Q: How can a binder cover exposed hydrophobic side chains while also satisfying the histidines, asparagines and acidic groups beside them? That is the problem at this site on the ubiquitin and WLM domain-containing metalloprotease SPCC1442.07c of Schizosaccharomyces pombe.

The target sequence: GSIYTFNELVVLDYPHKDRALRYLERLRDDTGIKKIMDSHRWTVPLLSEMDPAEHTRHDSKTLGLNHNQGAHIELRLRTDRYDGFRDYKTVKSTLIHQLTHNVHGEHDSSFWELFRQLTKEADAADLL

The starting binder, a nanobody: EVQLVESGGGLVQAGGSLRLSCVASGITSEARSLAWYRQPPGNERDWVATIFASVSVYADSVKGRFTVSRDNAKNTLYLQMNSLEPEDTATYYCWDYRYEIWGQGTLVTVSS

Computed backbone of the complex, before any changes:
Amino acid sequence: GSIYTFNELVVLDYPHKDRALRYLERLRDDTGIKKIMDSHRWTVPLLSEMDPAEHTRHDSKTLGLNHNQGAHIELRLRTDRYDGFRDYKTVKSTLIHQLTHNVHGEHDSSFWELFRQLTKEADAADLL
Amino acid sequence: EVQLVESGGGLVQAGGSLRLSCVASGITSEARSLAWYRQPPGNERDWVATIFASVSVYADSVKGRFTVSRDNAKNTLYLQMNSLEPEDTATYYCWDYRYEIWGQGTLVTVSS
């Protein structure tokens, strides 16, 4: 398979962790995501879920993080610590947002231009 | 309020080993992403390793030689460095992705 992918998928030890893992696998194997990873030659060593408990203390609106230009990307998959999961389209869009941070750290015009481009690339791959 | 303090640096001969520590004041958990970076003299900071939960990922230049670990009871991040080479000479920093803070660094010098 392609080296432009997510190497390790890690979930936390909450109920339904098998579903959380399948969620990350679905994102890794998503045709649109695979296309943009290949086209931009991105390898992400670690893709993980974000701790749902974290938003109760500090930042309830943070849906994802990109550490060191893609060395580790975190995604908020859950709405709670039990069985609530966020909508796939929202999480996929968040992943594209985090991948944009591989190139642009700030949310300036260059960031949003690349984000729109990546979204279009992913959508186009889904239609083929 | 949150501080990171690195220690354990020093002078070591090529082929030697050294263990660095980073003590974090504040709450540390397995869900918190922590990393080691290094800055060689006159150069920019380079990522070395990241730990999240029980999974660690490494830069290619250190893979197989360095091991990151943590002890949540002691709020401490470790970097075990083996088979050291002169190119590993740098100031080593720990980084907390959540609070976006650096420690003050600890100098490692590897001589031939």

A: Each change is judged against the reference, the best design so far. Structures and binding effects alike are model predictions, so experiments might show something different. Numbering runs sequentially along each chain, without an antibody scheme, and the binder's three recognition loops are called CDRs.

Q: Binder Ile27, in CDR1, has no lasting contact with the target. Does changing Ile27 to Val leave the target bound more firmly?

A: No, just as firmly in the prediction. Valine makes no lasting contact either, which probably explains the tie. Ile27 stays.

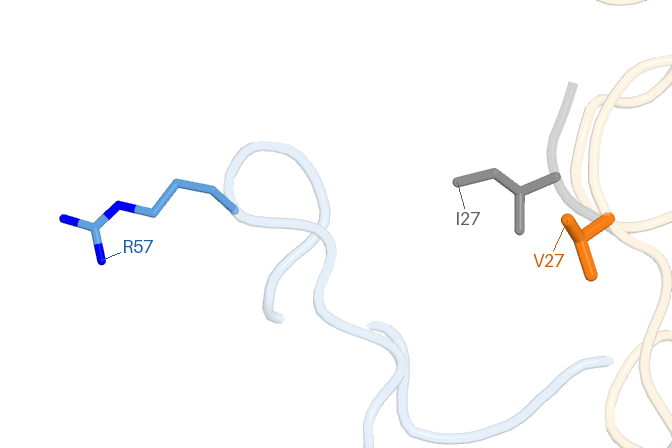
Ile27 to Val with target Arg57; close-ups show old side chains in gray, new ones in orange and target residues in blue. In every panel, a dashed line is a polar contact in that particular model; only those that persist from model to model count as bonds in the text.

Q: The next step pairs Ser33 to Gln with Phe52 to Ile. In CDR1, Ser33 hydrogen-bonds to target His72; in CDR2, Phe52 rests against target Val10, Leu12, Ser48 and His72. How does the pair rank?

A: Below the reference in predicted binding, so it is dropped. The variant cannot be placed reliably on the target, and neither change can be blamed alone.

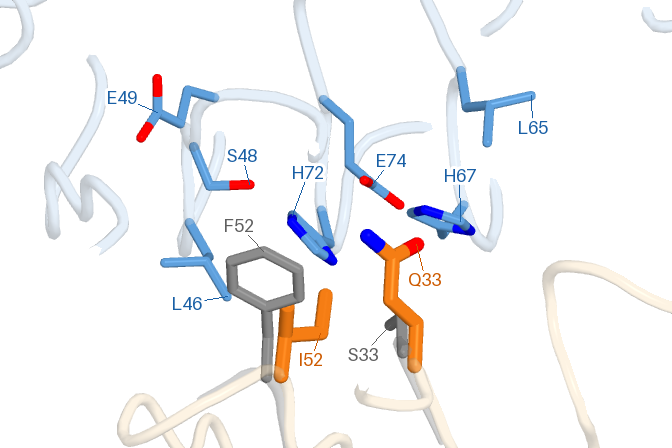
Ser33 to Gln and Phe52 to Ile, overlaid on the earlier pose, with target Ser48, His67 and His72.

Q: In CDR3, Tyr97 leans on target His67. Would you expect Tyr97 to Asp to loosen the binder's hold?

A: No, the modelled hold tightens, and Asp97 enters the reference. Aspartate still lies against His67 and adds a hydrogen bond to it, suggesting that a carboxylate suits this polar spot.

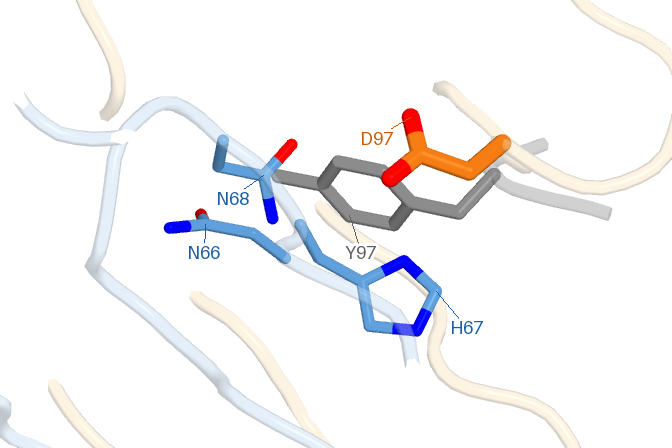
Tyr97 to Asp with target Asn66, His67 and Asn68.

Q: Ala53, in CDR2, only grazes target Val10 and Leu12. Does Ala53 to Phe improve, impair or maintain binding?

A: It likely impairs it, by the prediction, so Ala53 stays. The ring packs against both residues, but binder Phe52 loses target Leu12, binder Ala31 loses target Asp51, and binder Val55 trades target Val10 for Leu46. The added bulk seems to displace its neighbours.

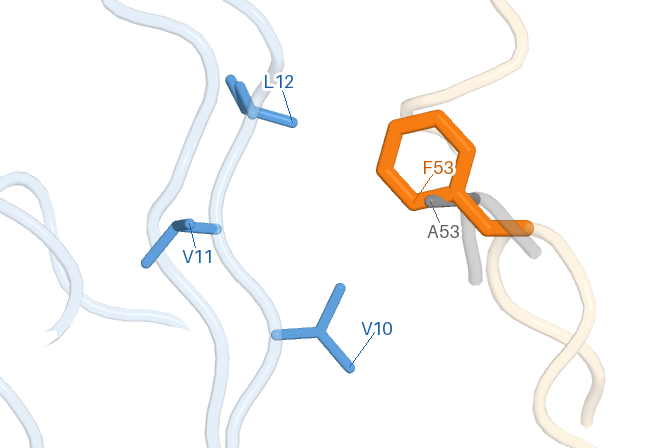
Ala53 to Phe with target Val10, Val11 and Leu12.

Q: Thr50, also in CDR2, brushes target Leu46, Asn68, Ala71 and His72. What does Thr50 to Tyr do to affinity?

A: It sharply reduces predicted affinity and is discarded. No dependable pose emerges, though a position so closely surrounded may lack room for a ring.

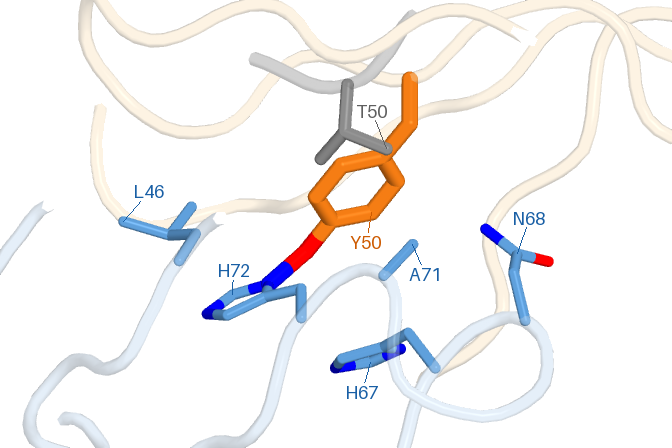
Thr50 to Tyr with target Leu46, Asn68, Ala71 and His72.

Q: Binder Ser33 now touches target His67 besides bonding to His72. So if I change Ser33 to Gly, does binding go down?

A: Yes, computed binding drops steeply, and serine stays. The pose is uncertain, but glycine has no hydroxyl, so losing the bond to His72 is a plausible cause.

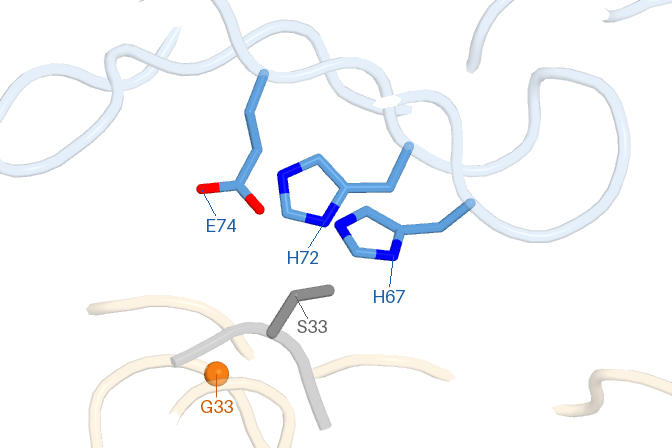
Ser33 to Gly with target His67, His72 and Glu74.

Q: Ala35, in CDR1, just reaches target Asn68, while binder Phe52 covers target Val10, Leu12, Ser48 and His72. Is the target held more firmly with Ala35 to Thr plus Phe52 to Leu?

A: No, far less firmly in the model, and neither is kept. Leucine may be a poor substitute for a flat ring, but with paired changes and no trustworthy pose, the cause remains open.

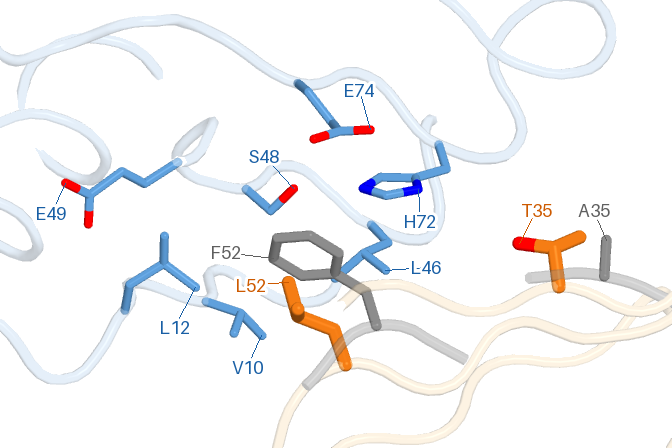
Ala35 to Thr and Phe52 to Leu with target Val10, Leu12, Ser48 and His72.

Q: How does Phe52 to Asp alone rank, replacing the ring over those same target residues?

A: Far below the reference in predicted binding, so Phe52 remains. The model finds no convincing placement. Burying a charge against valine and leucine would probably cost hydration while giving up the ring's packing.

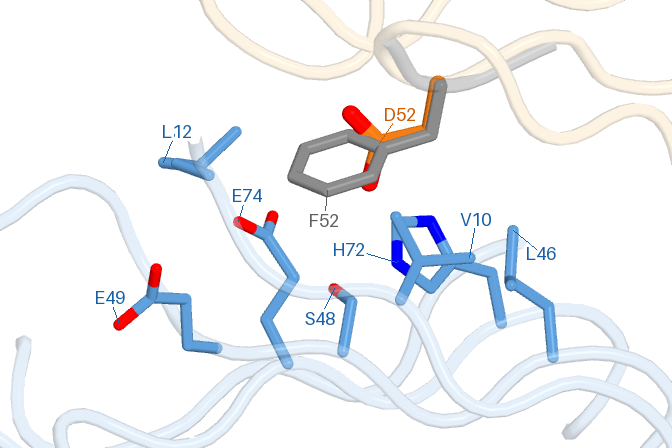
Phe52 to Asp, overlaid on the earlier pose, with target Val10, Leu12, Ser48 and His72.

Q: Trp95, in CDR3, makes only glancing contact with target Asn68. Would Trp95 to Asn loosen the hold?

A: No, it is predicted to tighten it, and Asn95 is carried forward. The asparagine has no stable target contact at this stage, so the contacts do not explain the gain.

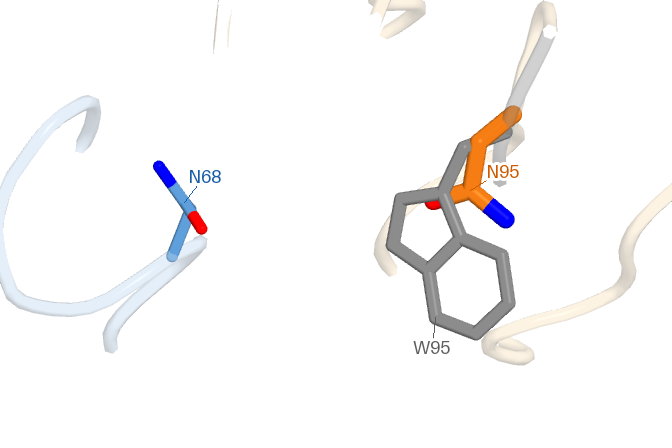
Trp95 to Asn with target Asn68.

Q: In this reference, binder Ala53 skims only target Val10. What is your estimate for Ala53 to Phe here?

A: It is expected to impair binding severely, and alanine stays. The ring settles on target Leu12 while binder Ala31 loses that contact, which again suggests competition for space.

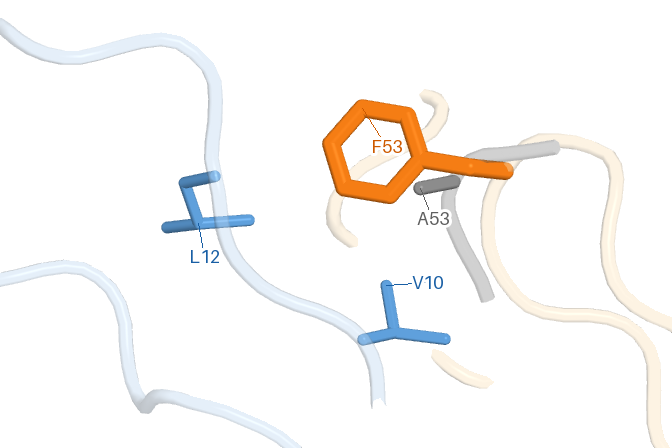
Ala53 to Phe with target Val10 and Leu12.

Q: Val57, in CDR2, sits against target Glu8, Pro45 and Leu46. What happens to affinity with Val57 to Asn?

A: Predicted affinity falls a long way, so valine is retained. There is no reliable structure to inspect, but a polar amide probably matches proline and leucine poorly.

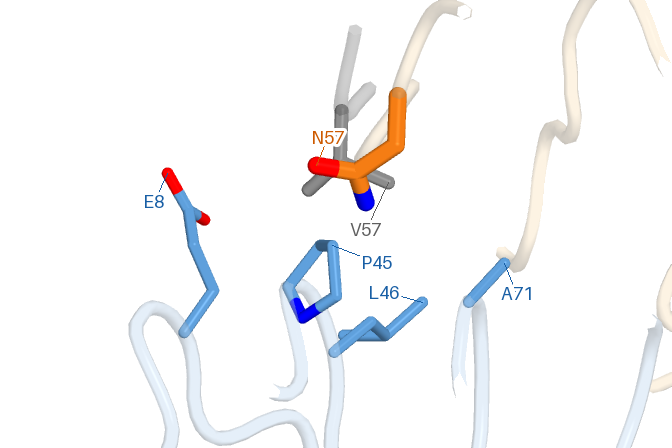
Val57 to Asn with target Glu8, Pro45 and Leu46.

Q: In CDR1, Ala31 touches target Leu12 and Asp51, and Arg32 grazes target Glu54. If I introduce Ala31 to Tyr and Arg32 to His, does binding go down?

A: No, modelled binding goes up, and both join the reference. Tyr31 lies on target Leu12 and hydrogen-bonds to the backbone of Asp13, while His32 still only grazes Glu54. Binder Tyr37 also gains a hydrogen bond to target Asn68. Tyrosine's mix of ring and hydroxyl may help, but this step cannot separate the changes.

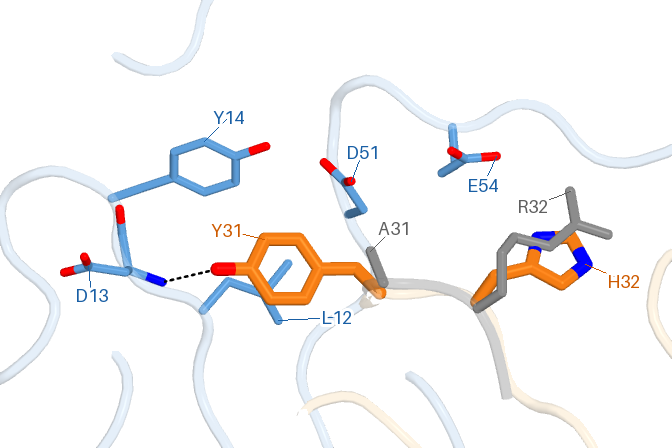
Ala31 to Tyr and Arg32 to His with target Leu12, Asp13, Asp51 and Glu54.

Q: With binder Tyr31 engaging target Leu12 and Asp13, does Tyr31 to Asp give firmer binding?

A: No, much weaker predicted binding, so Tyr31 stays. Aspartate keeps no steady contact; it lacks the ring and may be repelled by target Asp13 and Asp51.

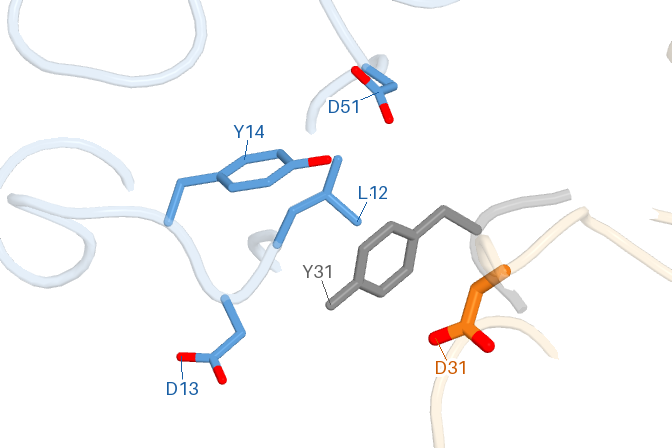
Tyr31 to Asp with target Leu12, Asp13, Tyr14 and Asp51.

Q: Binder Ala53 now has no consistent target contact. Where does Ala53 to Phe rank in this setting?

A: About level with the reference in computed binding, so it is not adopted. Phe53 meets target Val10, Leu12 and Asp13, and binder Tyr31 gains target Tyr14. No neighbour loses a contact this time, which may be why the ring is tolerated.

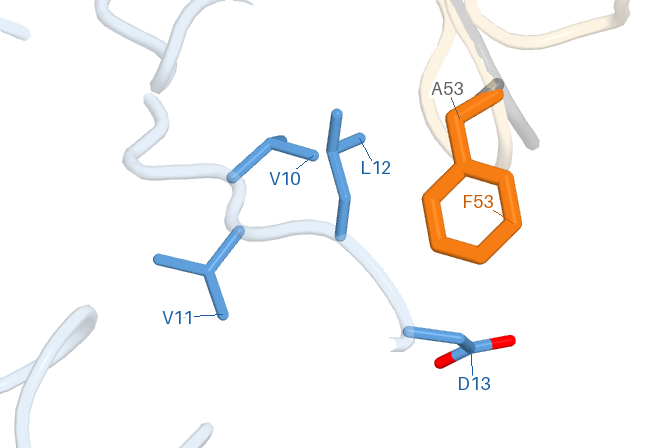
Ala53 to Phe with target Val10, Leu12 and Asp13.

Q: Binder Tyr31 holds target Leu12 and the Asp13 backbone, and binder Val57 rests on target Pro45 and Leu46. Would Tyr31 to Gly with Val57 to Ile loosen the grip?

A: Yes, the predicted grip loosens, and the reference stands. Ile57 keeps both contacts and adds target Ala71, but Gly31 scarcely reaches target Leu12, Asp51 and Glu74. Losing tyrosine is the likelier cause, though it is not isolated here.

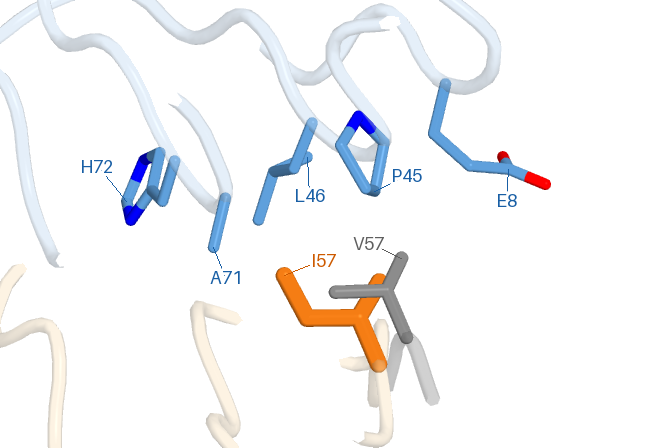
Val57 to Ile with target Pro45, Leu46 and Ala71.

Q: Binder Ser33 and Asp97 both touch target His67, and hydrogen-bond to target His72 and His67 respectively. Does Ser33 to Leu with Asp97 to Ser improve, impair or maintain binding?

A: The prediction is that it impairs it greatly, so both are dropped. Leu33 presses on both histidines without a hydrogen bond, and Ser97 hardly meets His67. Either lost bond could contribute.

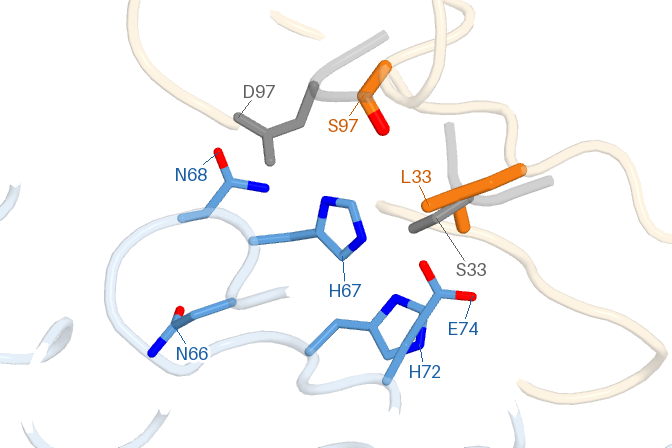
Ser33 to Leu and Asp97 to Ser with target His67, Asn68 and His72.

Q: Binder Asn95 now hydrogen-bonds to target Asn68. What does Asn95 to Leu do to affinity?

A: It greatly reduces modelled affinity, and Asn95 stays. Leucine finds no lasting contact, and binder Asp97 loses its bond to target His67. Since asparagine also outranks tryptophan, this position seems to prefer a small polar group.

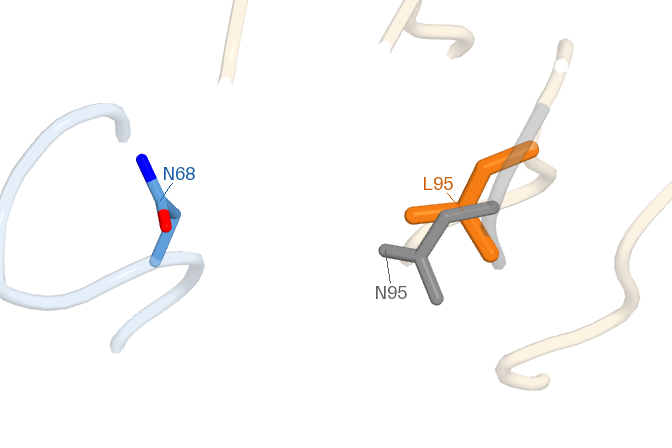
Asn95 to Leu with target Asn68.

Q: Glu100, in CDR3, forms a salt bridge with target Arg57 and a hydrogen bond with target His58. So with Glu100 to Lys, does binding go down?

A: No, predicted binding rises, and Lys100 enters the reference, despite making no steady contact itself. Binder Asp97 gives up its bond to target His67, instead packing against target Asn68 and bonding to its backbone, while binder Trp47 loses contact with Asn68. Releasing the salt bridge may let CDR3 settle better, but that is only an inference.

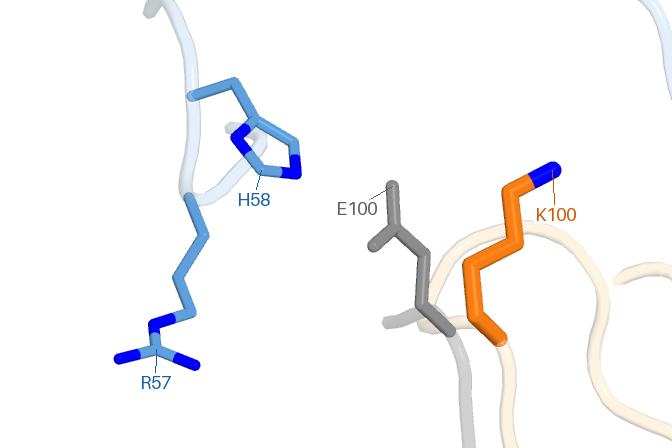
Glu100 to Lys with target Arg57 and His58.

Q: Its CDR3 neighbour Tyr99 lightly touches target Glu54. Does Tyr99 to Glu leave the target bound more firmly?

A: No, about as firmly in the model, so Tyr99 remains. Glu99 packs against target Arg57 and forms a salt bridge with it. Binder Arg98 gains contact with target Leu65 but loses a salt bridge to Glu74, so the effects may cancel.

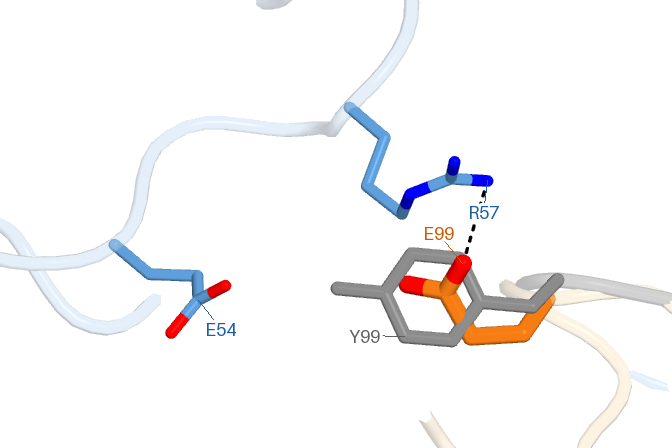
Tyr99 to Glu with target Glu54 and Arg57.

Q: Which design comes out best overall?

A: The one carrying Ala31 to Tyr, Arg32 to His, Trp95 to Asn, Tyr97 to Asp and Glu100 to Lys. It is predicted to bind far better than the start, with a confidently modelled interface.

Its sequence: EVQLVESGGGLVQAGGSLRLSCVASGITSEYHSLAWYRQPPGNERDWVATIFASVSVYADSVKGRFTVSRDNAKNTLYLQMNSLEPEDTATYYCNDDRYKIWGQGTLVTVSS

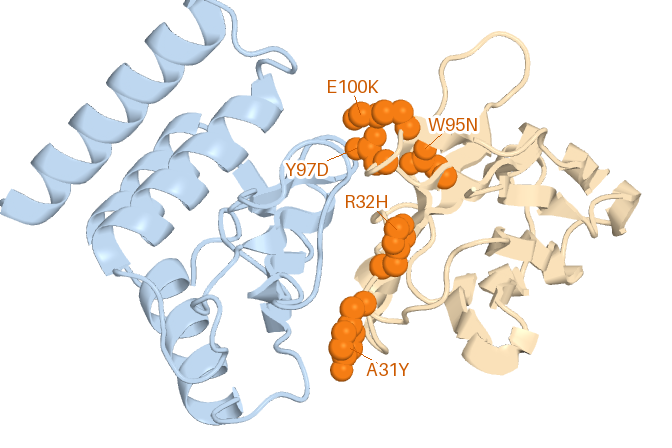
The whole final complex, with the target pale blue, the binder pale orange and side chains that differ from the start as orange spheres.

Q: What does this target want from a binder?

A: The predictions favor hydrophobic cover for the target's Val10, Leu12, Pro45 and Leu46: an aromatic ring at binder position 52 and an aliphatic side chain at 57, supported by Val55 and framework Trp47. At binder position 31 they favor tyrosine, which reaches both target Leu12 and the Asp13 backbone.

Around target His67, Asn68 and His72, they favor small hydrogen-bonding side chains, namely binder Ser33, Asn95 and Asp97. Binder Tyr37 also bonds to target Asn68, and binder Arg98 pairs with target Glu54 and Glu74, though no step tests either.

They argue against aspartate at binder positions 31 and 52, asparagine at 57, glycine at 33, hydrophobic bulk at 95 and a large ring at 50. Phenylalanine at 53 is neutral at best, and a salt bridge to target Arg57 appears dispensable.